# Tuning a minibinder against a DUF3795 protein

The target is a DUF3795 domain-containing protein from Chloroflexota.

Target sequence: MSKGQQWGGFDLMDKLEEVTHCGMYCSLCAGRRRIPEQAYQLRETLRQEGYDRGYYDIPGLETVFNAFGEGLNLLANQPCPGCCAGGGNPGFAIRACALERRVYACPLCAEYPCARLAILKNYPLRAADGQRIHVIGINQWADEQEERAKCGFTYADIFWPEET

Starting binder: NSMTLEEFEEKLRELAEKAEKLGQESLAEAAREAIRSISDDEYGQKQRRIFAENFGMDEADFKMYLQEIINSLNWDLKQAEKKAQ

Predicted structure:
């Protein structure tokens, strides 16, 4: 049995498993925490009211609704296992680069910052997270993200334009 | 976004002060770091050079980077206010 608390590394290793190789925090990802619950609740509501049964009379609608129901089942039952467990997009260039160089996360690379970061031009939040990891270190950054996760934050909360 | 960098700095200073009053030192430091990226000193100039040369960001892209930080801080501070109530 691991004695991580006695060795001082157990909590660090658990938090590091939440840090993706491209510098995000899995507990803040909606695919892991928010979407599965929302899909489950929607699916159950549809089942309770009978919308999942093919009582629609419009031709073709049963096929579309059945495919939608299969998608809901997938989302509800298979939350993202996390980047370190093979979830997410393995073809994302920043993630692939970190793995090839055997660096835990891109902002920890000795060559950071480098021209490969241009891919993040359209992902300003991810660029901001990478810069902060580089400045304060991965451990303190992970602690900050875990506190946000406890408050219910996900990245979806700031990817949508806020109404004024 | 038509805000100037000076207007972004003023907003970030307001958020840093709000974070300090709520005892949210991590949020205050995040705001201060964003302010340093705007500053005229050597650190700020280096940061903006990194964003331009390594991230390929023009001025509008850098402003979007600042806006995303502000949006995140606003969200976090709303939660801190609710807990303080």
């Amino acid at each position: 049995m691991s004695k991580g608390q006695q060795w001082g590394g157990f909590d660090l290793m658990d938090k590091l498993e939440e840090v993706t190789h491209c510098g995000m925090y899995c507990s803040l990802c909606a695919g892991r925490r928010r979407i599965p619950e929302q899909a489950y609740q929607l699916r159950e509501t549809l089942r309770q009211e009978g919308y999942d049964r093919g009582y629609y009379d419009i031709p073709g609608l049963e096929t579309v609704f059945n495919a939608f129901g299969e998608g809901l089942n997938l989302l509800a039952n298979q939350p993202c296992p996390g980047c370190c467990a093979g979830g997410g997009n393995p073809g994302f260039a920043i993630r692939a680069c970190a793995l090839e160089r055997r660096v835990y996360a891109c902002p920890l690379c000795a060559e950071y910052p480098c021209a490969r970061l241009a891919i993040l031009k359209n992902y300003p939040l991810r660029a901001a997270d990478g810069q902060r990891i580089h400045v304060i270190g991965i451990n303190q950054w992970a602690d900050e993200q875990e506190e946000r996760a406890k408050c219910g934050f996900t990245y979806a909360d700031i990817f949508w334009p806020e109404e004024t | 976004n038509s805000m100037t960098l000076e207007e972004f700095e003023e907003k970030l200073r307001e958020l840093a002060e709000k974070a300090e009053k709520l005892g949210q030192e991590s949020l205050a430091e995040a705001a201060r770091e964003a302010i340093r990226s705007i500053s005229d000193d050597e650190y700020g100039q280096k940061q903006r050079r990194i964003f331009a040369e390594n991230f390929g960001m023009d001025e509008a892209d850098f402003k979007m980077y600042l806006q995303e930080i502000i949006n995140s801080l606003n969200w976090d501070l709303k939660q801190a206010e609710k807990k303080a109530q």

All structures and effects on binding here are computed predictions, untested by experiment.

## Round 1: Asp61Ile

Asp61, in the binder's fourth helix, rests against the target's Lys121. The binder bearing Asp61Ile is predicted to hold the target less well than the starting design, which remains the baseline.

The variant has no reliable pose from which to read contacts. One possibility is that a negative charge suits the neighboring lysine better than a branched hydrocarbon does.

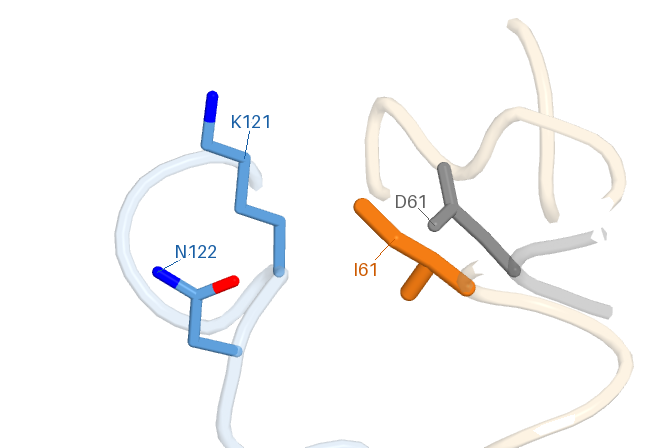
Asp61Ile beside Lys121 and Asn122, with the old side chain gray, the new one orange and target residues blue. Only one of the repeated predictions is pictured each time, with dashes for its possible hydrogen bonds; the text follows the consensus of the predictions, so the two can differ.

## Round 2: Asp76Ile

Farther along that helix, Asp76 lies against the target's Arg148 and forms a salt bridge with it. The model suggests that Asp76Ile lowers affinity, so aspartate stays.

Again the pose is uncertain. Isoleucine cannot pair with arginine's charge, and its branching close to the backbone may fit this site poorly.

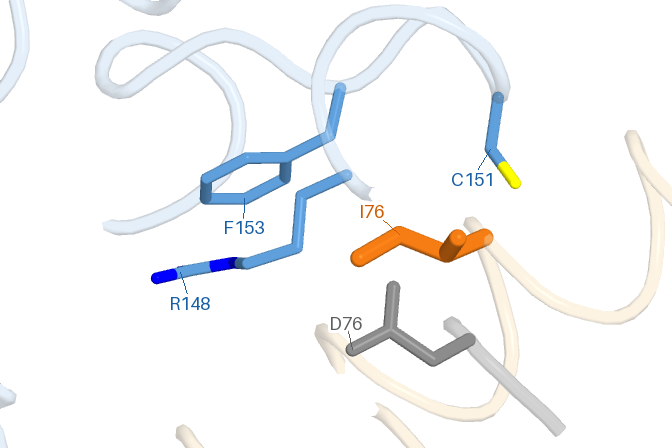
Asp76Ile with the target's Arg148, Cys151 and Phe153.

## Round 3: Ser26Asp

Ser26, in the binder's second helix, only grazes the target's Arg132 and Glu144. For predicted binding, Ser26Asp is harmful, and it is dropped.

No trustworthy pose emerges. Aspartate might attract the arginine, but repulsion from the glutamate could outweigh that benefit.

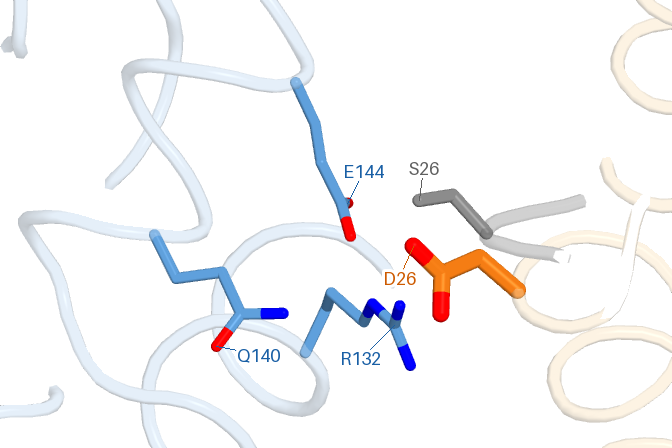
Ser26Asp near the target's Arg132, Gln140 and Glu144.

## Round 4: Ala30Gln

One helical turn away, Ala30 makes only glancing contact with the target's Arg132. Ala30Gln helps predicted binding and becomes part of the baseline.

Gln30 settles against Arg132, and the binder's Glu29 gains a salt bridge to the same arginine. The longer side chain probably fills space that alanine leaves open.

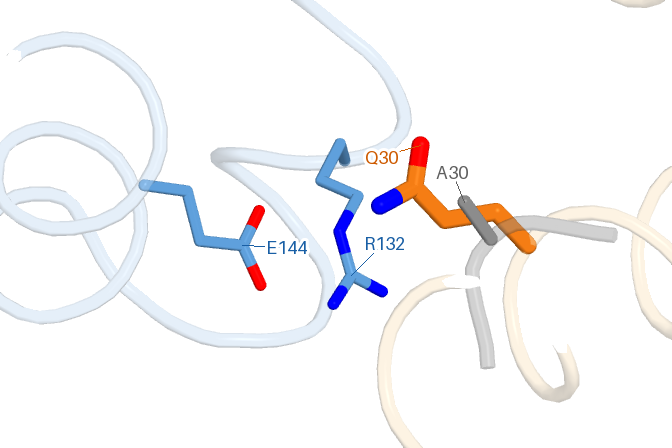
Ala30Gln beside the target's Arg132 and Glu144.

## Round 5: Trp75Lys

Trp75, in the binder's fourth helix, covers the target's Cys151, Gly152, Phe153 and Asp157. The computed verdict on Trp75Lys is a severely impaired binder, so tryptophan stays.

The model cannot place this variant with confidence. Lysine could in principle pair with Asp157, but a thin, charged chain is probably a poor substitute for a broad ring on this largely nonpolar patch.

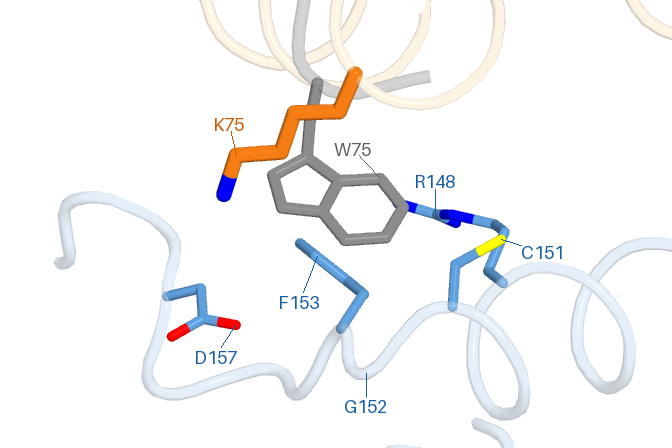
Trp75Lys with the target's Arg148, Cys151, Gly152, Phe153 and Asp157.

## Round 6: Trp75Arg

Arginine now replaces the same tryptophan over the target's Cys151 and Phe153. The binder bearing Trp75Arg is predicted to bind far more weakly than the baseline and is set aside.

This pose is also unreliable. Even arginine's flat tip appears unable to stand in for an aromatic ring, and either positive replacement may be repelled by the target's nearby Arg148.

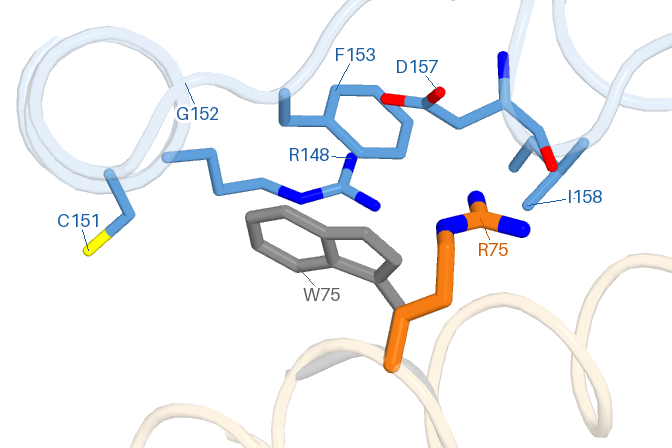
Trp75Arg, laid onto the baseline's pose, with the target's Arg148, Cys151, Gly152, Phe153, Asp157 and Ile158.

## Round 7: Glu29Gln

Glu29, in the binder's second helix, forms a salt bridge with the target's Arg132. The model suggests that Glu29Gln leaves affinity about where it was, and the baseline keeps glutamate.

Gln29 merely brushes Arg132, while the binder's Met57 picks up contact with the target's Pro124. The salt bridge seems dispensable, perhaps because water competes for both charges.

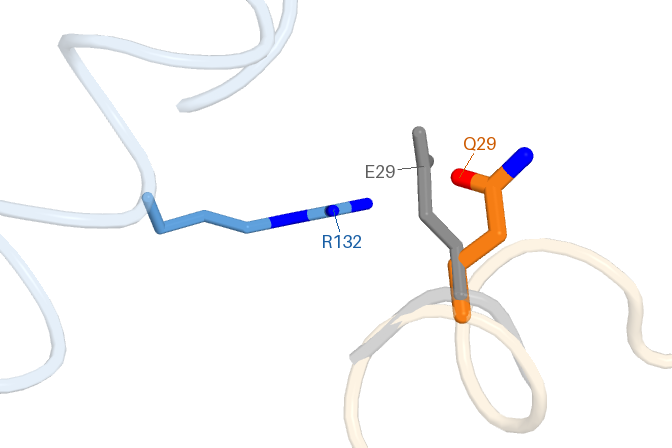
Glu29Gln beside the target's Arg132.

## Round 8: Ser72Tyr

Ser72, in the binder's fourth helix, makes a hydrogen bond to the target's Arg148. For predicted binding, Ser72Tyr is beneficial, and it joins Gln30 in the baseline.

Tyr72 nestles among the target's Leu125, Asp129, Arg148, Phe153 and Ile158, and hydrogen-bonds to Asp129. Tyrosine likely suits this pocket because its ring covers nonpolar surface while its hydroxyl satisfies a carboxylate.

Other contacts shift too. The binder's Met64 gains contact with the target's Pro124, while the binder's Gln47 and Glu68 lose hydrogen bonds to the target's Gln131 and Leu125 backbone, respectively.

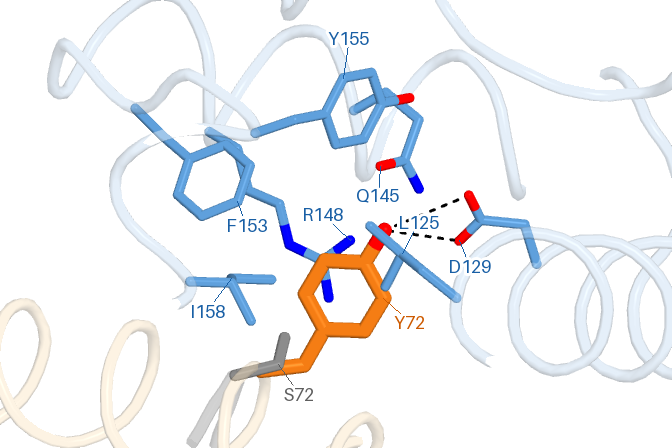
Ser72Tyr among the target's Leu125, Asp129, Gln145, Arg148, Phe153, Tyr155 and Ile158.

## Round 9: Glu68Val

Glu68 sits one turn before Tyr72, against the target's Pro124 and Leu125. Glu68Val helps predicted binding and is carried forward.

Val68 keeps those contacts and adds the target's Ala128. Tyr72 loses its close packing against Asp129 but retains the hydrogen bond. These neighbors of Val68 are nonpolar, so a compact hydrocarbon plausibly fits better than a charge that must shed water.

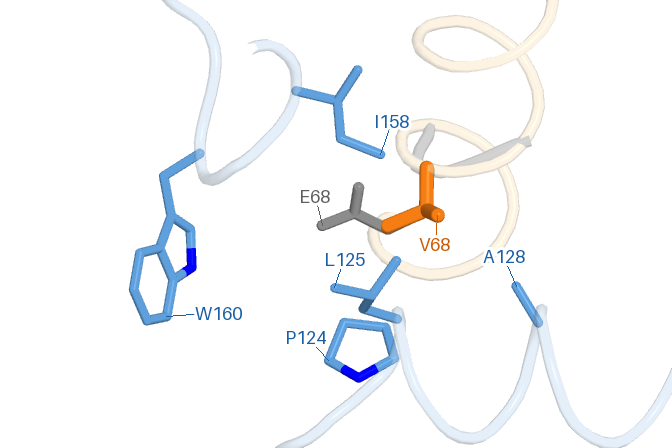
Glu68Val with the target's Pro124, Leu125, Ala128, Ile158 and Trp160.

## Round 10: Asp76Met

In the current baseline, the binder's Asp76 still forms its salt bridge with the target's Arg148. The computed verdict on Asp76Met is a roughly equivalent binder, and aspartate is retained.

Met76 lies against the target's Arg148 and Cys151. Elsewhere, the binder's Ser26 loses a hydrogen bond to the target's Arg132, and the binder's Gln47 regains one to Gln131, among other shifts. The salt bridge thus looks replaceable: flexible methionine may compensate through nonpolar contact that branched isoleucine cannot achieve.

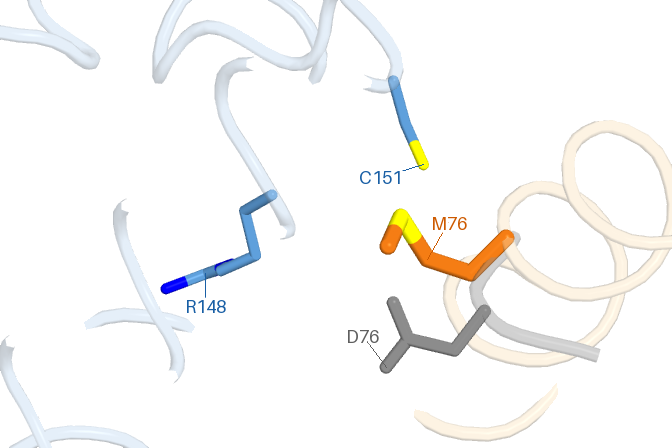
Asp76Met beside the target's Arg148 and Cys151.

## Round 11: Asp76Gln

Next, a neutral amide replaces the binder's aspartate opposite the target's Arg148. The binder bearing Asp76Gln is predicted to bind far less well than the baseline and is discarded.

Gln76 still touches Arg148 and hydrogen-bonds to it, and the binder's Ser26 gains a hydrogen bond to the target's Glu144. These contacts do not explain so large a drop. Glutamine may offer neither aspartate's charge nor methionine's nonpolar contact.

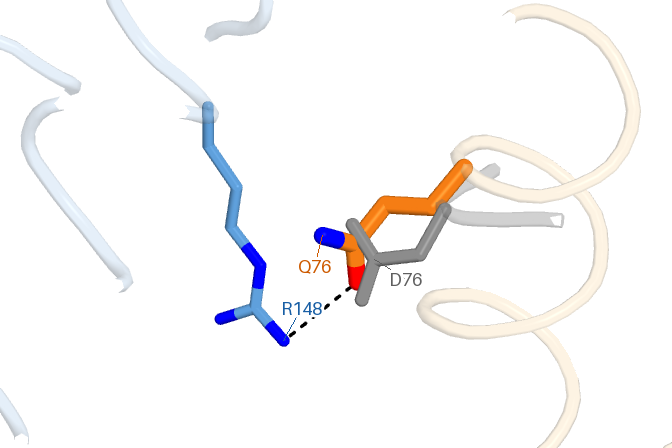
Asp76Gln beside the target's Arg148.

## Round 12: Gln30Leu

Back in the binder's second helix, Gln30 leans against the target's Arg132. The model suggests that Gln30Leu leaves affinity essentially unchanged, so glutamine stays.

Leu30 contacts the same arginine, and the binder's Ser26 again gains a hydrogen bond to the target's Glu144. Reaching Arg132 appears to matter more than carrying an amide.

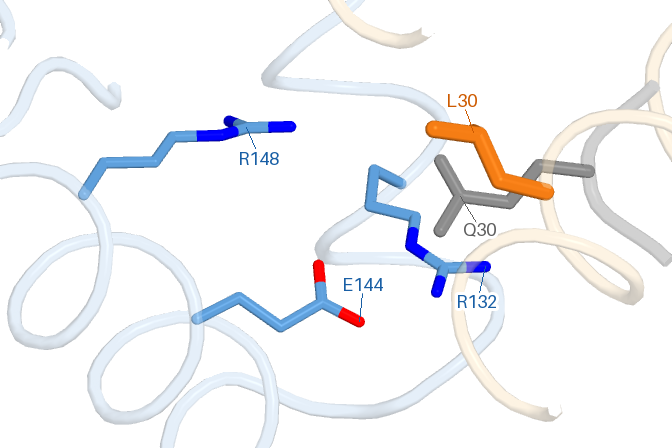
Gln30Leu with the target's Arg132, Glu144 and Arg148.

## Round 13: Tyr72His

The binder's Tyr72 contacts the target's Leu125, Arg148, Phe153 and Ile158, and hydrogen-bonds to Asp129. For predicted binding, Tyr72His is harmful, and the baseline keeps tyrosine.

His72 preserves the packing partners but loses the bond to Asp129. That points to a role for tyrosine's hydroxyl, although histidine's smaller, more polar ring could also contribute. The binder's Ser26 bonds to the target's Glu144 here too, evidently without making up the loss.

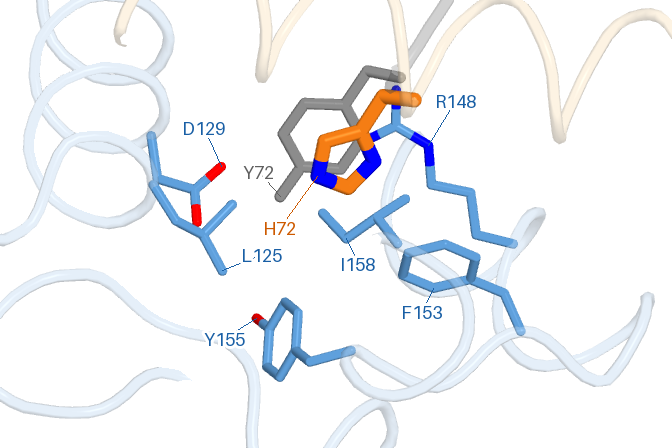
Tyr72His among the target's Leu125, Asp129, Arg148, Phe153, Tyr155 and Ile158.

## Round 14: Glu53Gly

Glu53, in the binder's third helix, just skims the target's Ala115. Glu53Gly is predicted to be binding-neutral and is not adopted.

Gly53 makes no consistent contact with the target. The glutamate side chain probably contributes little, and glycine's tendency to loosen helices brings no evident penalty here.

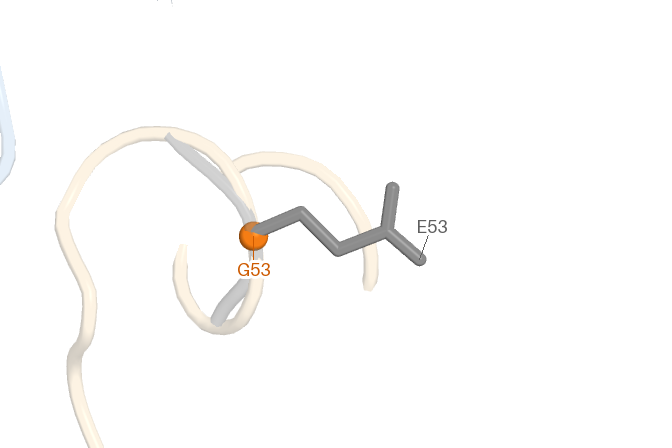
Glu53Gly, with no target residue close enough to draw.

## Round 15: Met64Lys

Met64, in the binder's fourth helix, rests on the target's Pro124. The computed verdict on Met64Lys is a comparable binder, so methionine remains.

Lys64 keeps the proline contact. Its hydrocarbon stem can presumably do methionine's job while the charged tip stays in water.

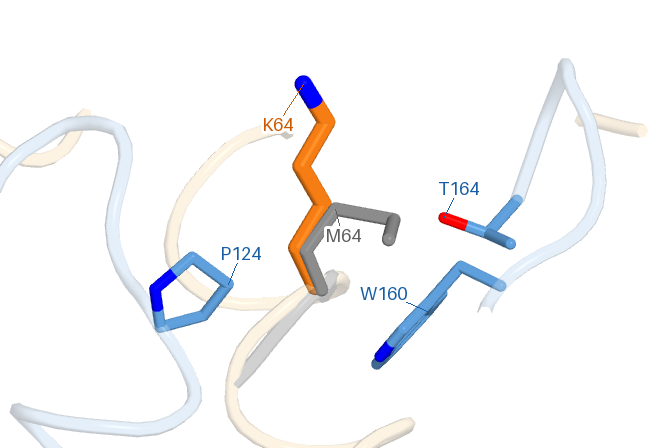
Met64Lys near the target's Pro124, Trp160 and Thr164.

## Round 16: Asn1Gln

Asn1, in the loop that begins the binder, has no lasting contact with the target. The binder bearing Asn1Gln is predicted to bind about as well as the baseline, which stays as it is.

Gln1 likewise stays clear of the target, so this conservative replacement probably has little to act on.

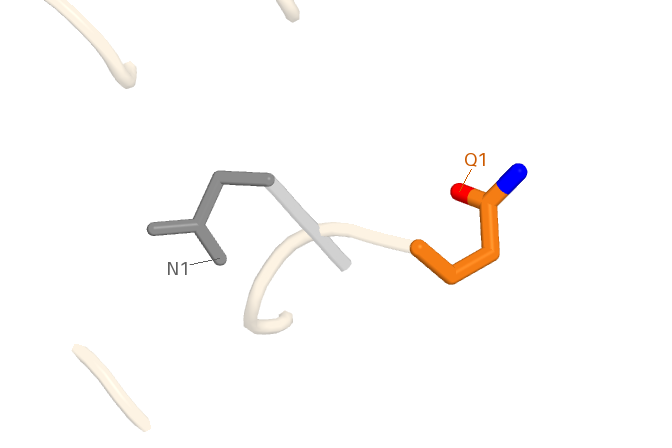
Asn1Gln, with the old binder laid onto the new pose and no target residue close enough to draw.

## Round 17: Gln30Phe

An aromatic ring now replaces the binder's Gln30 beside the target's Arg132. The model suggests that Gln30Phe leaves affinity about level, and glutamine is kept.

Phe30 lies against Arg132. The binder's Ser26, Asn54 and Phe55 also gain contacts with the target's Glu144, Ala115 and Pro113, respectively, without a net predicted benefit. Glutamine, leucine and phenylalanine all seem to supply the reach that alanine lacks.

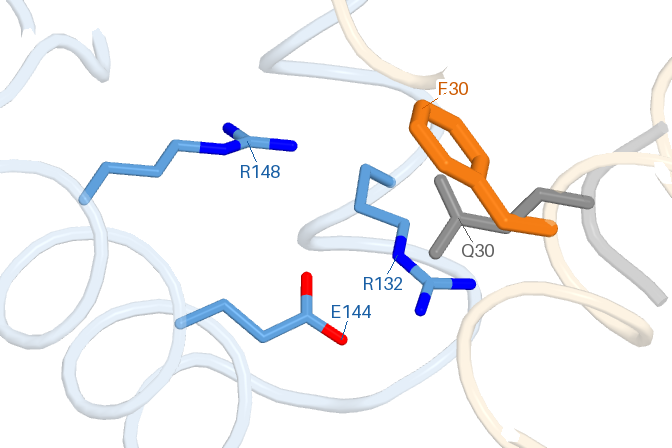
Gln30Phe with the target's Arg132, Glu144 and Arg148.

## The resulting design

The best design carries Ala30Gln + Glu68Val + Ser72Tyr. It is predicted to bind far better than the starting binder, with a confidently modeled interface.

Final binder: NSMTLEEFEEKLRELAEKAEKLGQESLAEQAREAIRSISDDEYGQKQRRIFAENFGMDEADFKMYLQVIINYLNWDLKQAEKKAQ

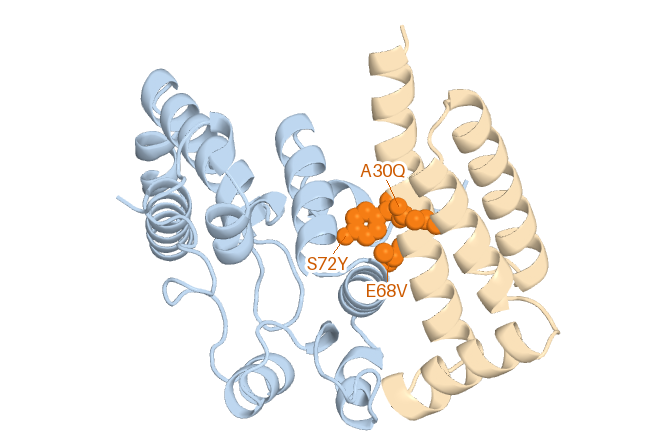
The final complex, with the target pale blue, the binder pale orange and side chains that differ from the start shown as orange spheres.

## What this target wants

The predictions favor a closely fitted face on the binder's fourth helix. They prefer tryptophan at 75 over the target's Cys151 and Phe153, tyrosine at 72 to fill the neighboring pocket and reach Asp129, and nonpolar valine at 68 against Pro124, Leu125 and Ala128. Opposite the target's Arg148, position 76 accepts aspartate or methionine.

On the second helix, the predictions favor a side chain at 30 long enough to meet the target's Arg132, whether polar or nonpolar. The third helix contributes Ile50, Phe51, Asn54 and Phe55 along the target surface from Pro113 to Gln131, though these are never varied and their preferences remain unknown. Binder positions 1, 29, 53 and 64 tolerate the replacements tried.

The predictions argue most strongly against lysine or arginine at binder position 75 and glutamine at 76. They also disfavor isoleucine at 61 or 76, aspartate at 26 and histidine at 72.